A binder for this site on an HxlR family DNA-binding transcriptional regulator from Hyphomicrobiales faces a mixed chemical problem. The surface combines arginine and lysine side chains with tyrosine rings, small polar groups and a leucine-bearing loop, so charge, hydrogen bonding and shape all have to be accommodated. All structures and outcomes here come from computed predictions of the interface, and none has experimental support.

Target sequence: MGTMKDHWDGNPASCPVGLAINTIGGRWKLHILRTLVLDGPQRYNRLLESVEGISAKELTRNLRQLESAGLVGSITIDLGNAYDLTGLGRQIEGPFRALGIFGAALAHERRARRS

Starting binder, a 94-residue minibinder: DEEEEEDEIDDIIGFLYSKGDDLVDLAEYASDDEKKVIIAAAKAFFEAGKKFFSLRQALDEGDEDAAAEGLSIALNALNNIKEKGYSFLFEDDQ

Modelled complex:
Amino acid sequence: MGTMKDHWDGNPASCPVGLAINTIGGRWKLHILRTLVLDGPQRYNRLLESVEGISAKELTRNLRQLESAGLVGSITIDLGNAYDLTGLGRQIEGPFRALGIFGAALAHERRARRS
Amino acid sequence: DEEEEEDEIDDIIGFLYSKGDDLVDLAEYASDDEKKVIIAAAKAFFEAGKKFFSLRQALDEGDEDAAAEGLSIALNALNNIKEKGYSFLFEDDQ
């Protein structure tokens, strides 16, 4: 895979993968983003239900951070907040497709080791 | 465990937003007369959450004057919920 080297000068401070990791990393952000990719705009409690194990505190913190990063926007409506991906945030769809392929490989290896 | 002192504010925001959403869902099953009251309560919870969100932002930015003002505004929003009696609409186990 030469793609990273084609777009990256080798300087760790400018690593595009590093920027992505710092922006969307952690236990919760990728799960939140995946929910919005798959289900479209979601009200707060729908996200709270969809991301298994997340607390309201963690959801709020991660939504604030995703909004600050420009990946998620909120719509203030008469009846509350709905969260959706921004145009930049929707670019996560490609990476998720790749992560899904990798996740499938991990799941296969896990079953093989347990049998 | 949680070390971030500001986690309490995010917990309050999440509580307010979650209860606002619960009220939105409840309104769907309410009579037309009850629906209007429930929606007003939901809006009060969302607005209070937004005030705490602004406080969180001021704290993150290190703007002590904005944080002090934001705290006062956020606490007033909570007090408004209590004075209007909206808290009874979500009497779960706290």

The binder lays its first helix across the target's Arg43, Tyr44, Asn45, Lys57, Thr60 and Arg61, while its second helix reaches the target's Leu79, Gly80 and Arg64. Each step applies script-chosen changes to the template, meaning the best design so far. Changed residues always belong to the binder, and the partners they contact belong to the target.

## Step 1: positions 2 and 46

Tyrosine goes in place of Glu2, which has no lasting target contact, and aspartate in place of Phe46, which rests on the target's Gly80. Predicted binding is essentially unchanged. Tyr2 also stays clear, Asp46 only grazes the target's Asn81, and the binder's Asp11 gains a salt bridge to Lys57. The phenyl ring appears dispensable in this setting.

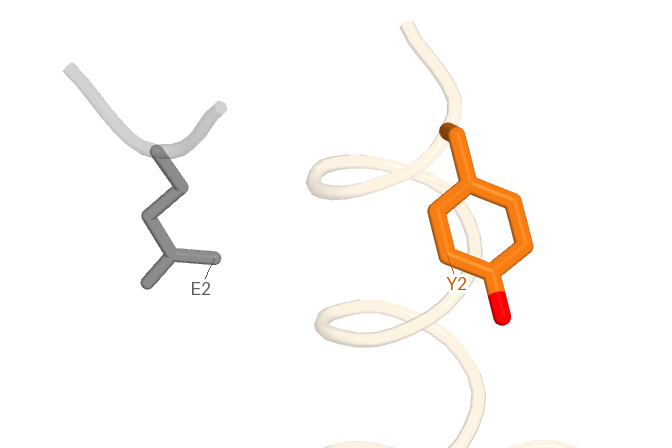
Tyrosine in place of Glu2, with the old binder overlaid on the new pose, the old side chain gray and the new orange; target residues, blue in these close-ups, are too distant to appear. Throughout, dashed lines are the polar contacts of just the one model drawn; only those that persist from model to model count as bonds in the text.

## Step 2: positions 13 and 18

Lysine goes in place of Ile13, which lies against the target's Thr60, and alanine in place of Ser18, which touches Tyr44 and hydrogen-bonds to Asn45. The variant is predicted to be far looser than the template. No reliable pose emerges. Adding positive charge near a basic surface and deleting a bonding hydroxyl are both plausible causes.

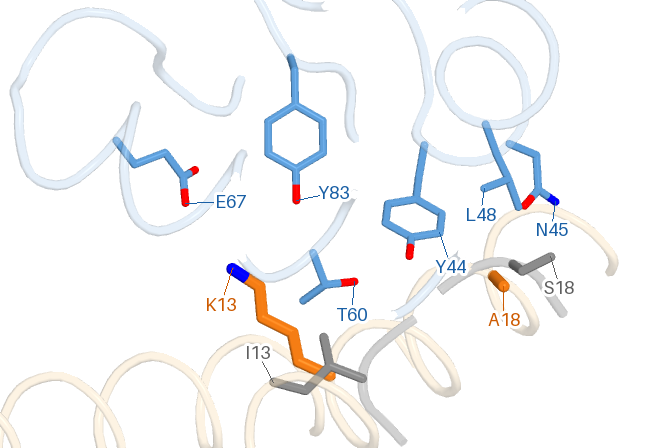
Lysine in place of Ile13 and alanine in place of Ser18, with target residues including Tyr44, Asn45 and Thr60.

## Step 3: positions 4 and 46

Aspartate goes in place of Glu4, which brushes the target's Arg61, and leucine in place of Phe46, the contact with Gly80. The prediction places this pair level with the template. Asp4 has no steady partner and Leu46 scarcely reaches Gly80, again suggesting that the phenyl contact contributes little.

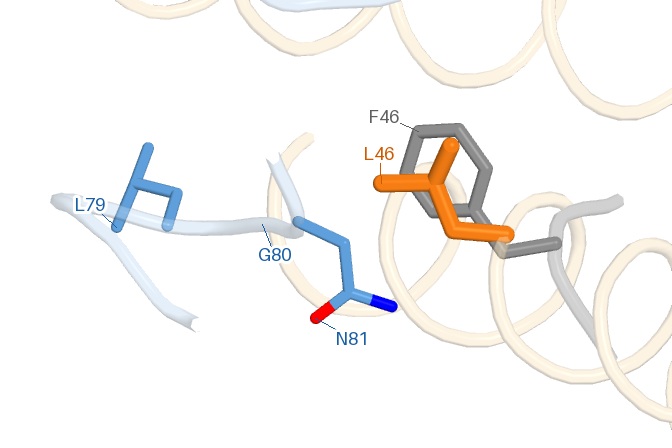
Leucine in place of Phe46, beside the target's Leu79, Gly80 and Asn81.

## Step 4: positions 10, 21 and 50

Glutamine goes in place of Asp10, isoleucine in place of Asp21 and glutamine in place of Lys50. Asp10 forms a salt bridge with the target's Arg64 and touches Lys57, Thr60 and Arg61. Asp21 lies against Arg43 and Asn45 and hydrogen-bonds to the backbone of Tyr44 and Asn45, while Lys50 only skims Asn81.

The target is expected to be bound far worse than by the template. The variant cannot be placed with confidence. Two well-connected carboxylates disappear together, and isoleucine has no polar side-chain atom to offer the target backbone.

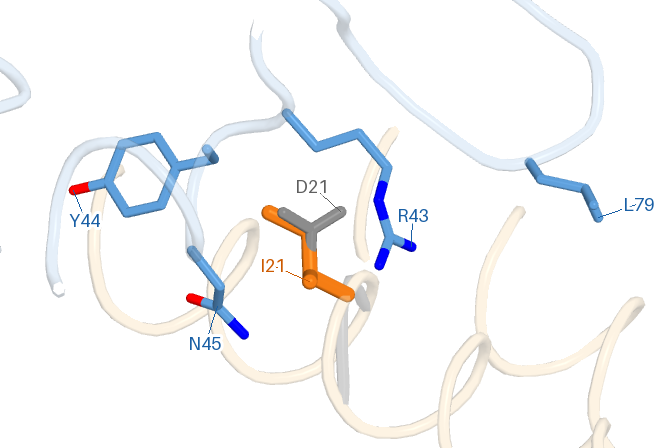
Isoleucine in place of Asp21, overlaid on the template's pose near the target's Arg43, Tyr44 and Asn45.

## Step 5: positions 15, 21 and 50

Leucine goes in place of Phe15, which has no steady partner, serine in place of the backbone-bonding Asp21, and isoleucine in place of the peripheral Lys50. This binder is predicted to hold the target much less tightly. Its pose is again uncertain. Asp21 is the likeliest loss, since serine is shorter and uncharged, although the other changes could disturb the binder's own fold.

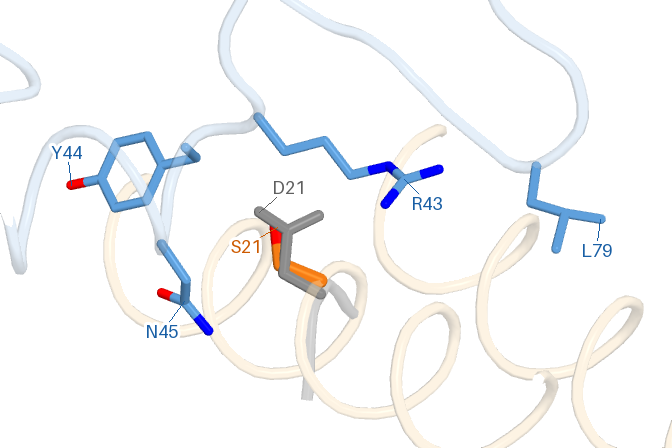
Serine in place of Asp21, near the target's Arg43, Tyr44 and Asn45.

## Step 6: positions 14 and 83

Aspartate goes in place of Gly14, whose backbone hydrogen-bonds to the target's Thr60, and asparagine in place of Glu83, in the third helix and out of contact. With these changes, modelled binding is much weaker. No dependable pose is found. The helix approaches the target closely at position 14, where a carboxylate would probably be crowded and poorly solvated.

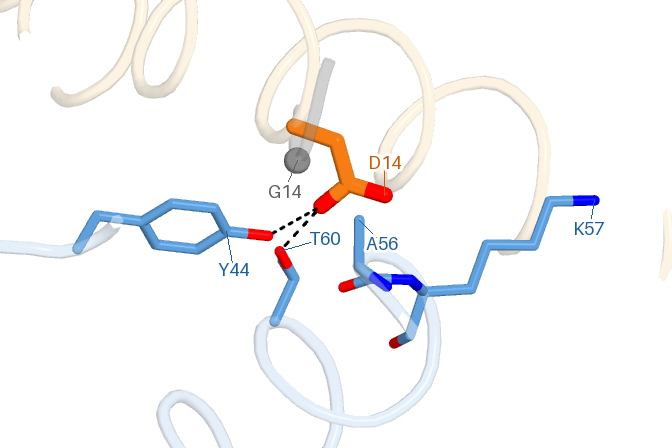
Aspartate in place of Gly14, among the target's Tyr44, Ala56, Lys57 and Thr60.

## Step 7: positions 13 and 53

Leucine goes in place of Ile13, next to the target's Thr60, and methionine in place of Phe53, which leans on Arg64. No appreciable change in binding is predicted. Both new side chains keep the same partners, so these positions seem to accept different nonpolar shapes.

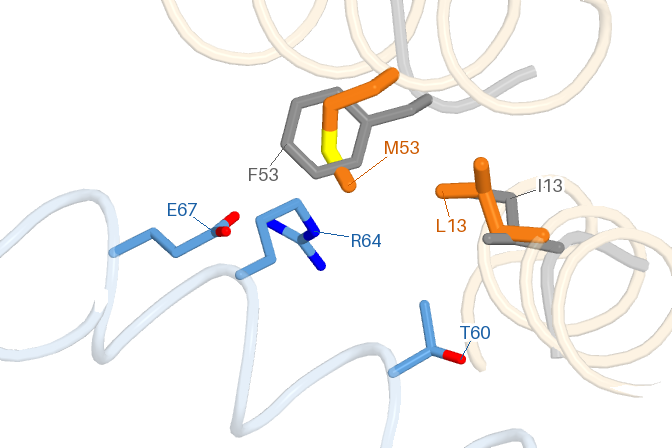
Leucine in place of Ile13 and methionine in place of Phe53, with the target's Thr60, Arg64 and Glu67.

## Step 8: positions 17 and 46

Leucine goes in place of Tyr17, which packs against the target's Tyr44, and tyrosine in place of Phe46, over Gly80. The variant is predicted to be tighter than the template, and both changes are carried forward.

Leu17 keeps the Tyr44 contact. Tyr46 covers Gly80 and Asn81 and hydrogen-bonds to the Asn81 backbone. Elsewhere, the binder's Asp11 forms a salt bridge with Lys57 and its Val24 reaches Gly80. A hydroxyl that satisfies the backbone of a target strand is an attractive explanation, but leucine may share the credit.

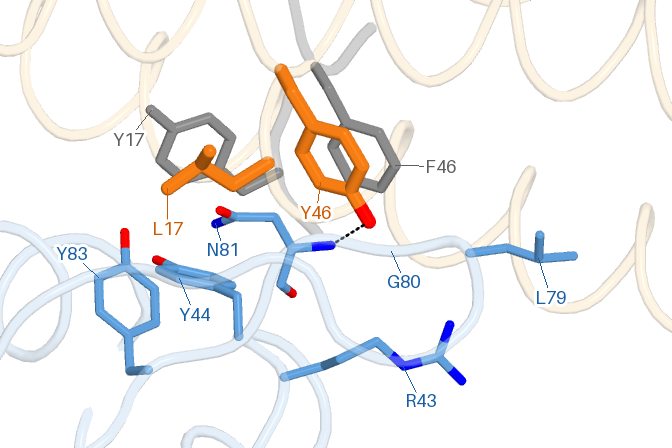
Leucine in place of Tyr17 and tyrosine in place of Phe46, with target residues including Tyr44, Gly80 and Asn81.

## Step 9: positions 10 and 46

Glycine goes in place of Asp10, now paired with the target's Arg61 and Arg64, and aspartate in place of Tyr46, the partner of Gly80 and Asn81. The prediction ranks this variant far below the template. It has no credible pose. Aspartate at 46 is tolerated in step 1, so suspicion falls mainly on Gly10, which removes the salt bridges and may destabilize the helix.

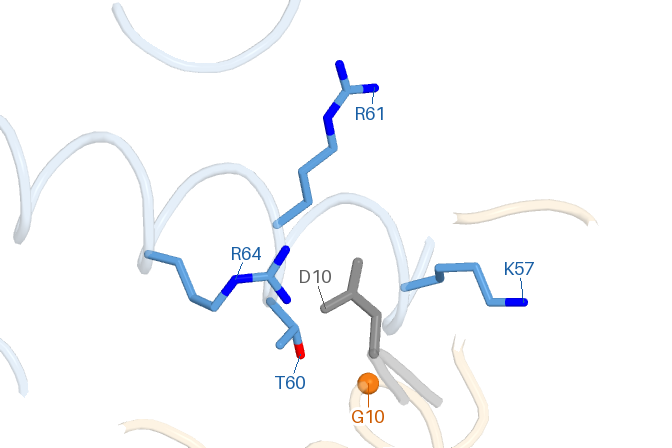
Glycine in place of Asp10, facing the target's Lys57, Thr60, Arg61 and Arg64.

## Step 10: positions 11 and 14

Asparagine goes in place of Asp11, salt-bridged to the target's Lys57, and serine in place of Gly14, which now just grazes Tyr44 and Thr60. The target is expected to be bound about as well as by the template. Asn11 hardly touches Lys57, while Ser14 fits against the target's Ala56 and hydrogen-bonds to its backbone, to Tyr44 and to Thr60. A small side chain evidently fits, and its gains may offset the lost charge pair.

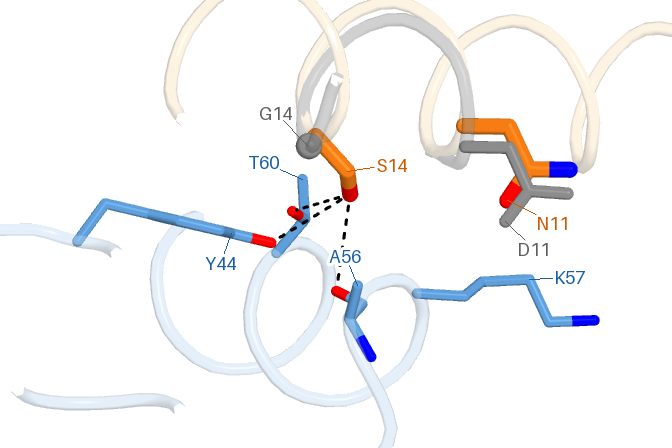
Asparagine in place of Asp11 and serine in place of Gly14, with the target's Tyr44, Ala56, Lys57 and Thr60.

## Step 11: positions 10 and 35

Tyrosine goes in place of both Asp10, the partner of the target's Arg61 and Arg64, and Lys35, which brushes Leu79. This binder is predicted to bind less tightly. Tyr10 lies against Thr60 and both arginines, and Tyr35 against Leu79. The added packing apparently cannot replace the salt bridges.

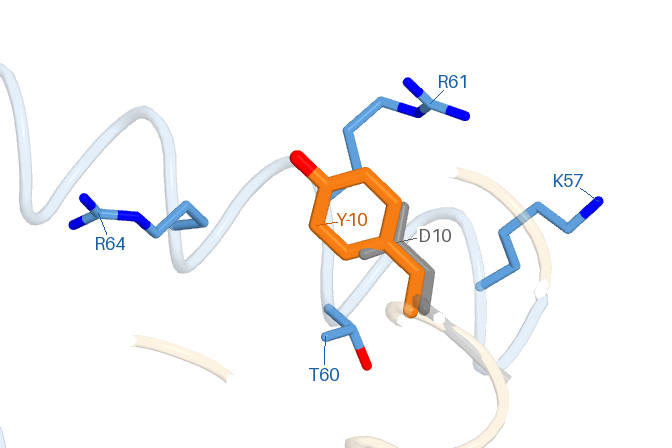
Tyrosine in place of Asp10, beside the target's Lys57, Thr60, Arg61 and Arg64.

## Step 12: positions 14 and 46

Aspartate goes in place of Gly14, close to the target's Tyr44 and Thr60, and phenylalanine in place of Tyr46, which bonds to the Asn81 backbone. Computed binding is far weaker than for the template, and the pose is unresolved. Phe46 lacks the hydroxyl but supports a pose in the starting design, so Asp14, shared with step 6, is the stronger suspect.

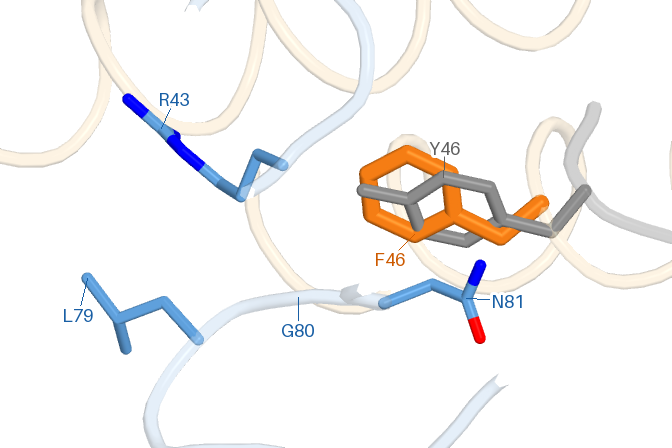
Phenylalanine in place of Tyr46, near the target's Arg43, Leu79, Gly80 and Asn81.

## Step 13: positions 21 and 39

Glutamine goes in place of Asp21, which bonds to the target backbone at Tyr44 and Asn45, and phenylalanine in place of Ile39, which rests on Leu79. A large decrease in binding is predicted, with no trustworthy pose. Glutamine can hydrogen-bond, but it is longer than aspartate and offers no charge to the target's nearby Arg43. The bulk of Phe39 may also interfere.

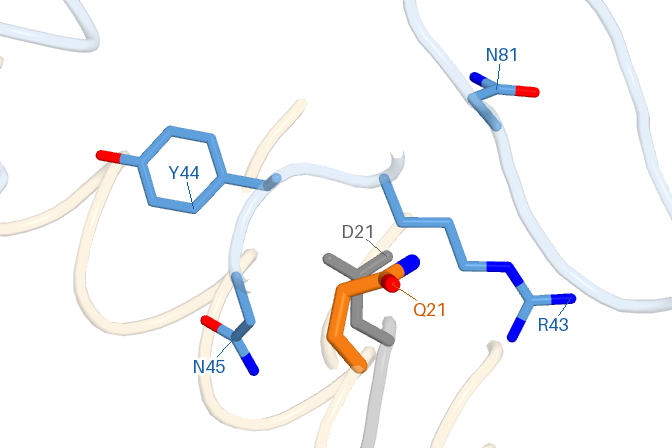
Glutamine in place of Asp21, with the target's Arg43, Tyr44, Asn45 and Asn81.

## Step 14: positions 7, 18 and 21

Glutamine goes in place of Asp7, asparagine in place of Ser18 and glutamine in place of Asp21. Asp7 touches the target's Lys57 and pairs with Arg61, Ser18 hydrogen-bonds to Asn45, and Asp21 holds the adjoining backbone. The variant is predicted to be much looser than the template. No convincing pose results. All three replacements remain polar, which suggests that this surface also requires particular lengths and charges.

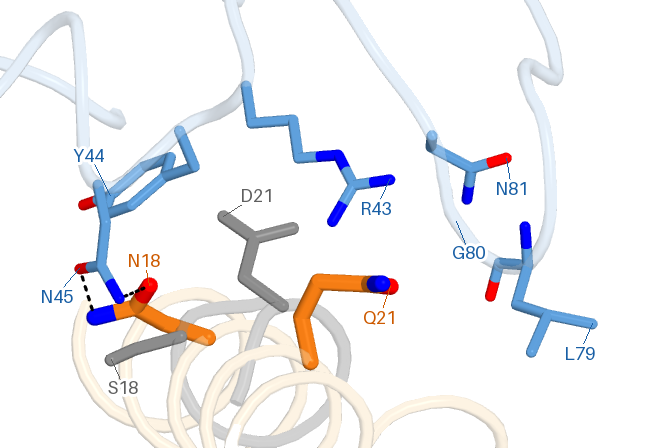
Asparagine in place of Ser18 and glutamine in place of Asp21, with target residues including Arg43, Tyr44 and Asn45.

## Step 15: positions 10, 17 and 39

Glutamine goes in place of Asp10, valine in place of Leu17 and serine in place of Ile39. The old residues engage the target's Arg61 and Arg64, its Tyr44 and its Leu79, respectively. The prediction puts this variant below the template.

Gln10 touches Arg61 and hydrogen-bonds to Arg64, while Val17 and Ser39 keep their partners. A neutral hydrogen bond is probably a poor substitute for salt bridges, though reduced nonpolar surface may contribute. The survival of a pose with Gln10 points toward Asp21 as the larger loss in step 4.

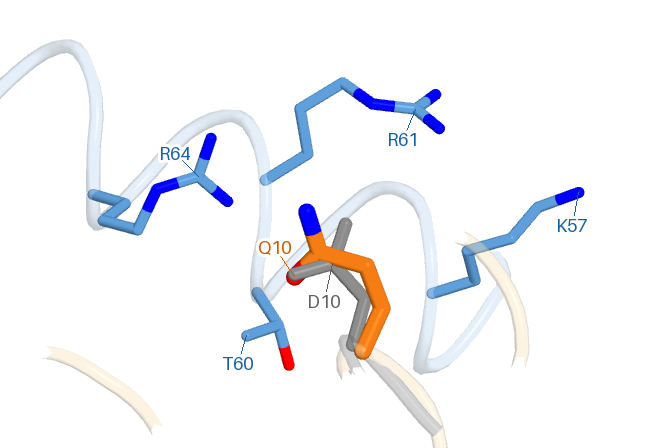
Glutamine in place of Asp10, facing the target's Lys57, Thr60, Arg61 and Arg64.

## Step 16: positions 14 and 53

Threonine goes in place of Gly14, near the target's Tyr44 and Thr60, and tyrosine in place of Phe53, which lies on Arg64. The target is expected to be bound worse than by the template.

Thr14 touches the target's Tyr44 and Ala56 and hydrogen-bonds to Thr60. Tyr53 meets Glu67 and bonds to Tyr83. However, the binder loses the Asp10 packing against Arg61, the bond from the Ser18 backbone to Asn45, and the Tyr46 bond to Asn81. These scattered losses suggest that branched threonine or the added hydroxyl at 53 displaces the binder.

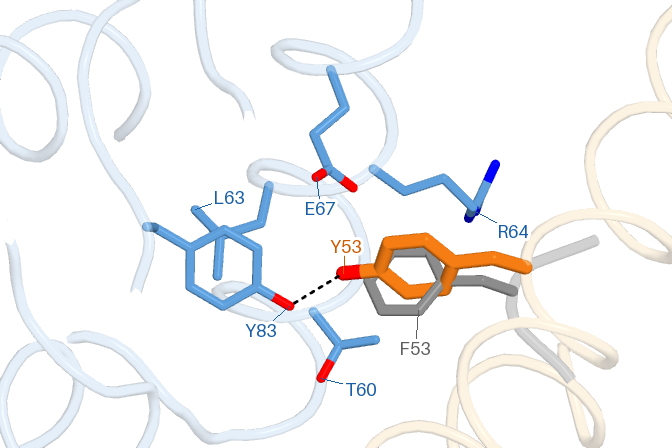
Tyrosine in place of Phe53, with target residues including Arg64, Glu67 and Tyr83.

## Step 17: positions 46 and 53

Asparagine goes in place of Tyr46, which covers the target's Gly80 and Asn81, and glutamate in place of Phe53, the neighbor of Arg64. This binder is predicted to hold the target less tightly. Asn46 only skims Gly80, Glu53 only skims Tyr83, and the binder's Val24 leaves Gly80. Glutamate forms no salt bridge with Arg64, so two ring contacts appear to be lost without compensation.

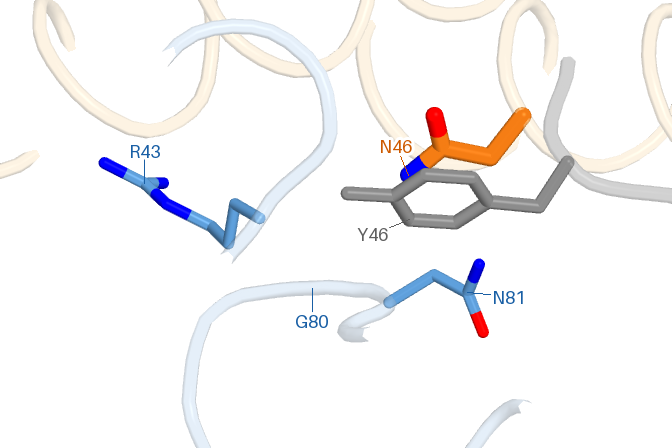
Asparagine in place of Tyr46, near the target's Arg43, Gly80 and Asn81.

## Step 18: positions 14 and 56

Alanine goes in place of both Gly14, which grazes the target's Tyr44 and Thr60, and Arg56, which presses against the like-charged Arg64. With these changes, modelled binding is stronger, and the variant becomes the template.

Ala14 nestles against the target's Tyr44 and Ala56. The binder's own Ala56 still touches Arg64, and its Gln57 now packs against that arginine and hydrogen-bonds to its side chain and backbone. A methyl group probably fills the small gap at 14 and steadies the helix, while removing Arg56 should relieve repulsion. The two contributions cannot be separated.

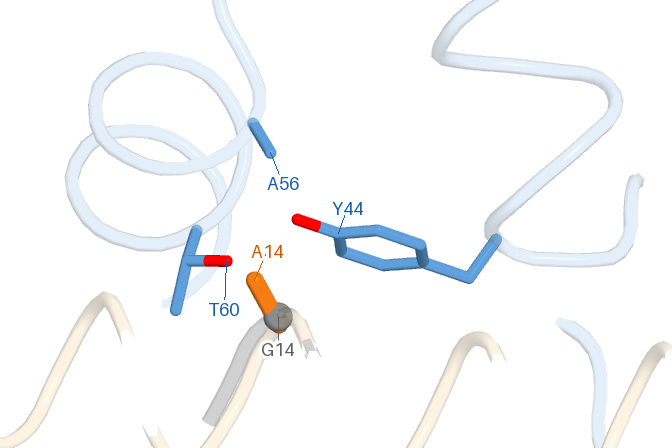
Alanine in place of Gly14, among the target's Tyr44, Ala56 and Thr60.

## Step 19: positions 6, 11 and 39

Leucine goes in place of Glu6, which brushes the target's Arg64, glutamate in place of Asp11, salt-bridged to Lys57, and valine in place of Ile39, on Leu79. An increase in binding is predicted, and all three changes are kept.

Leu6 remains marginal, Glu11 lies against Lys57 without a salt bridge, and Val39 keeps Leu79. The binder also loses the Asp10 salt bridge to Arg61 and the Val24 contact with Gly80. These contacts do not explain the gain.

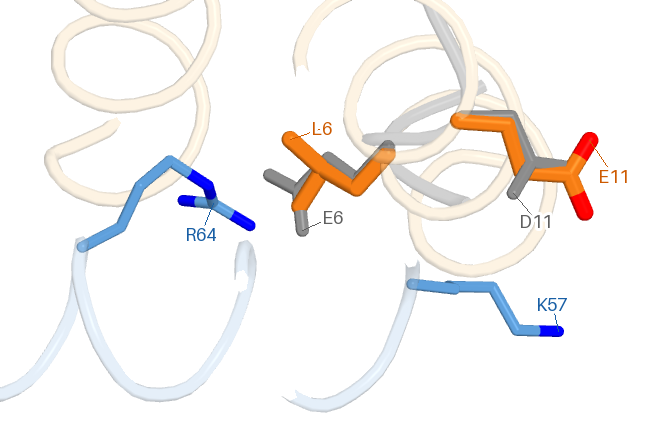
Leucine in place of Glu6 and glutamate in place of Asp11, with the target's Lys57 and Arg64.

## What the target asks of a binder

The best design combines the changes from steps 8, 18 and 19. Its interface is modelled with confidence, and its predicted binding is far better than that of the starting design.

Final sequence: DEEEELDEIDEIIAFLLSKGDDLVDLAEYASDDEKKVIVAAAKAFYEAGKKFFSLAQALDEGDEDAAAEGLSIALNALNNIKEKGYSFLFEDDQ

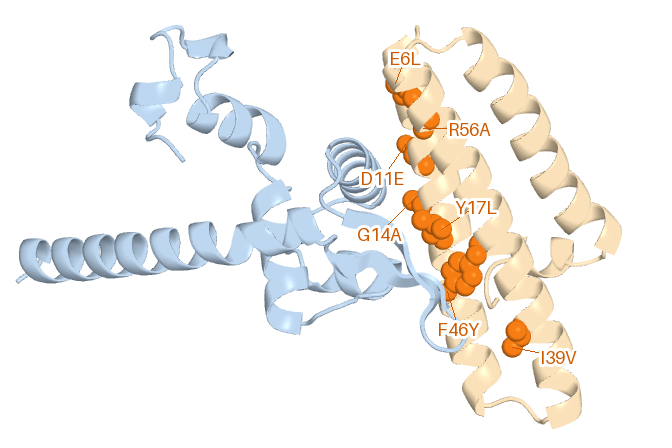
The final complex, with the target pale blue, the binder pale orange and the side chains that differ from the start as orange spheres.

The predictions favor acidic binder residues facing the target's arginines: Asp10 and Asp60 at Arg64, and Asp25 at Arg43. They also favor keeping the binder's Ser18, Asp21 and Asp22 hydrogen-bonded around the target's Asn45. Every variant lacking Asp10, Ser18 or Asp21 is predicted to bind worse, although each carries other changes too.

Between these polar anchors, the favored side chains are nonpolar and modest in size: isoleucine or leucine at binder position 13, alanine at 14 and leucine at 17, covering the target's Thr60, Ala56 and Tyr44. On the second helix, the predictions favor valine or isoleucine at 39 against the target's Leu79, tyrosine at 46 over Gly80 and Asn81, and phenylalanine or methionine at 53 beside Arg64. Tyr46 retains its packing in the final model, though not its hydrogen bond.

The predictions argue against a charged or branched side chain at binder position 14, against replacing the aspartates at 10 and 21 even with neutral polar groups, and against positive charge beside the target's Arg64, where the binder's Ala56 and Gln57 appear better suited.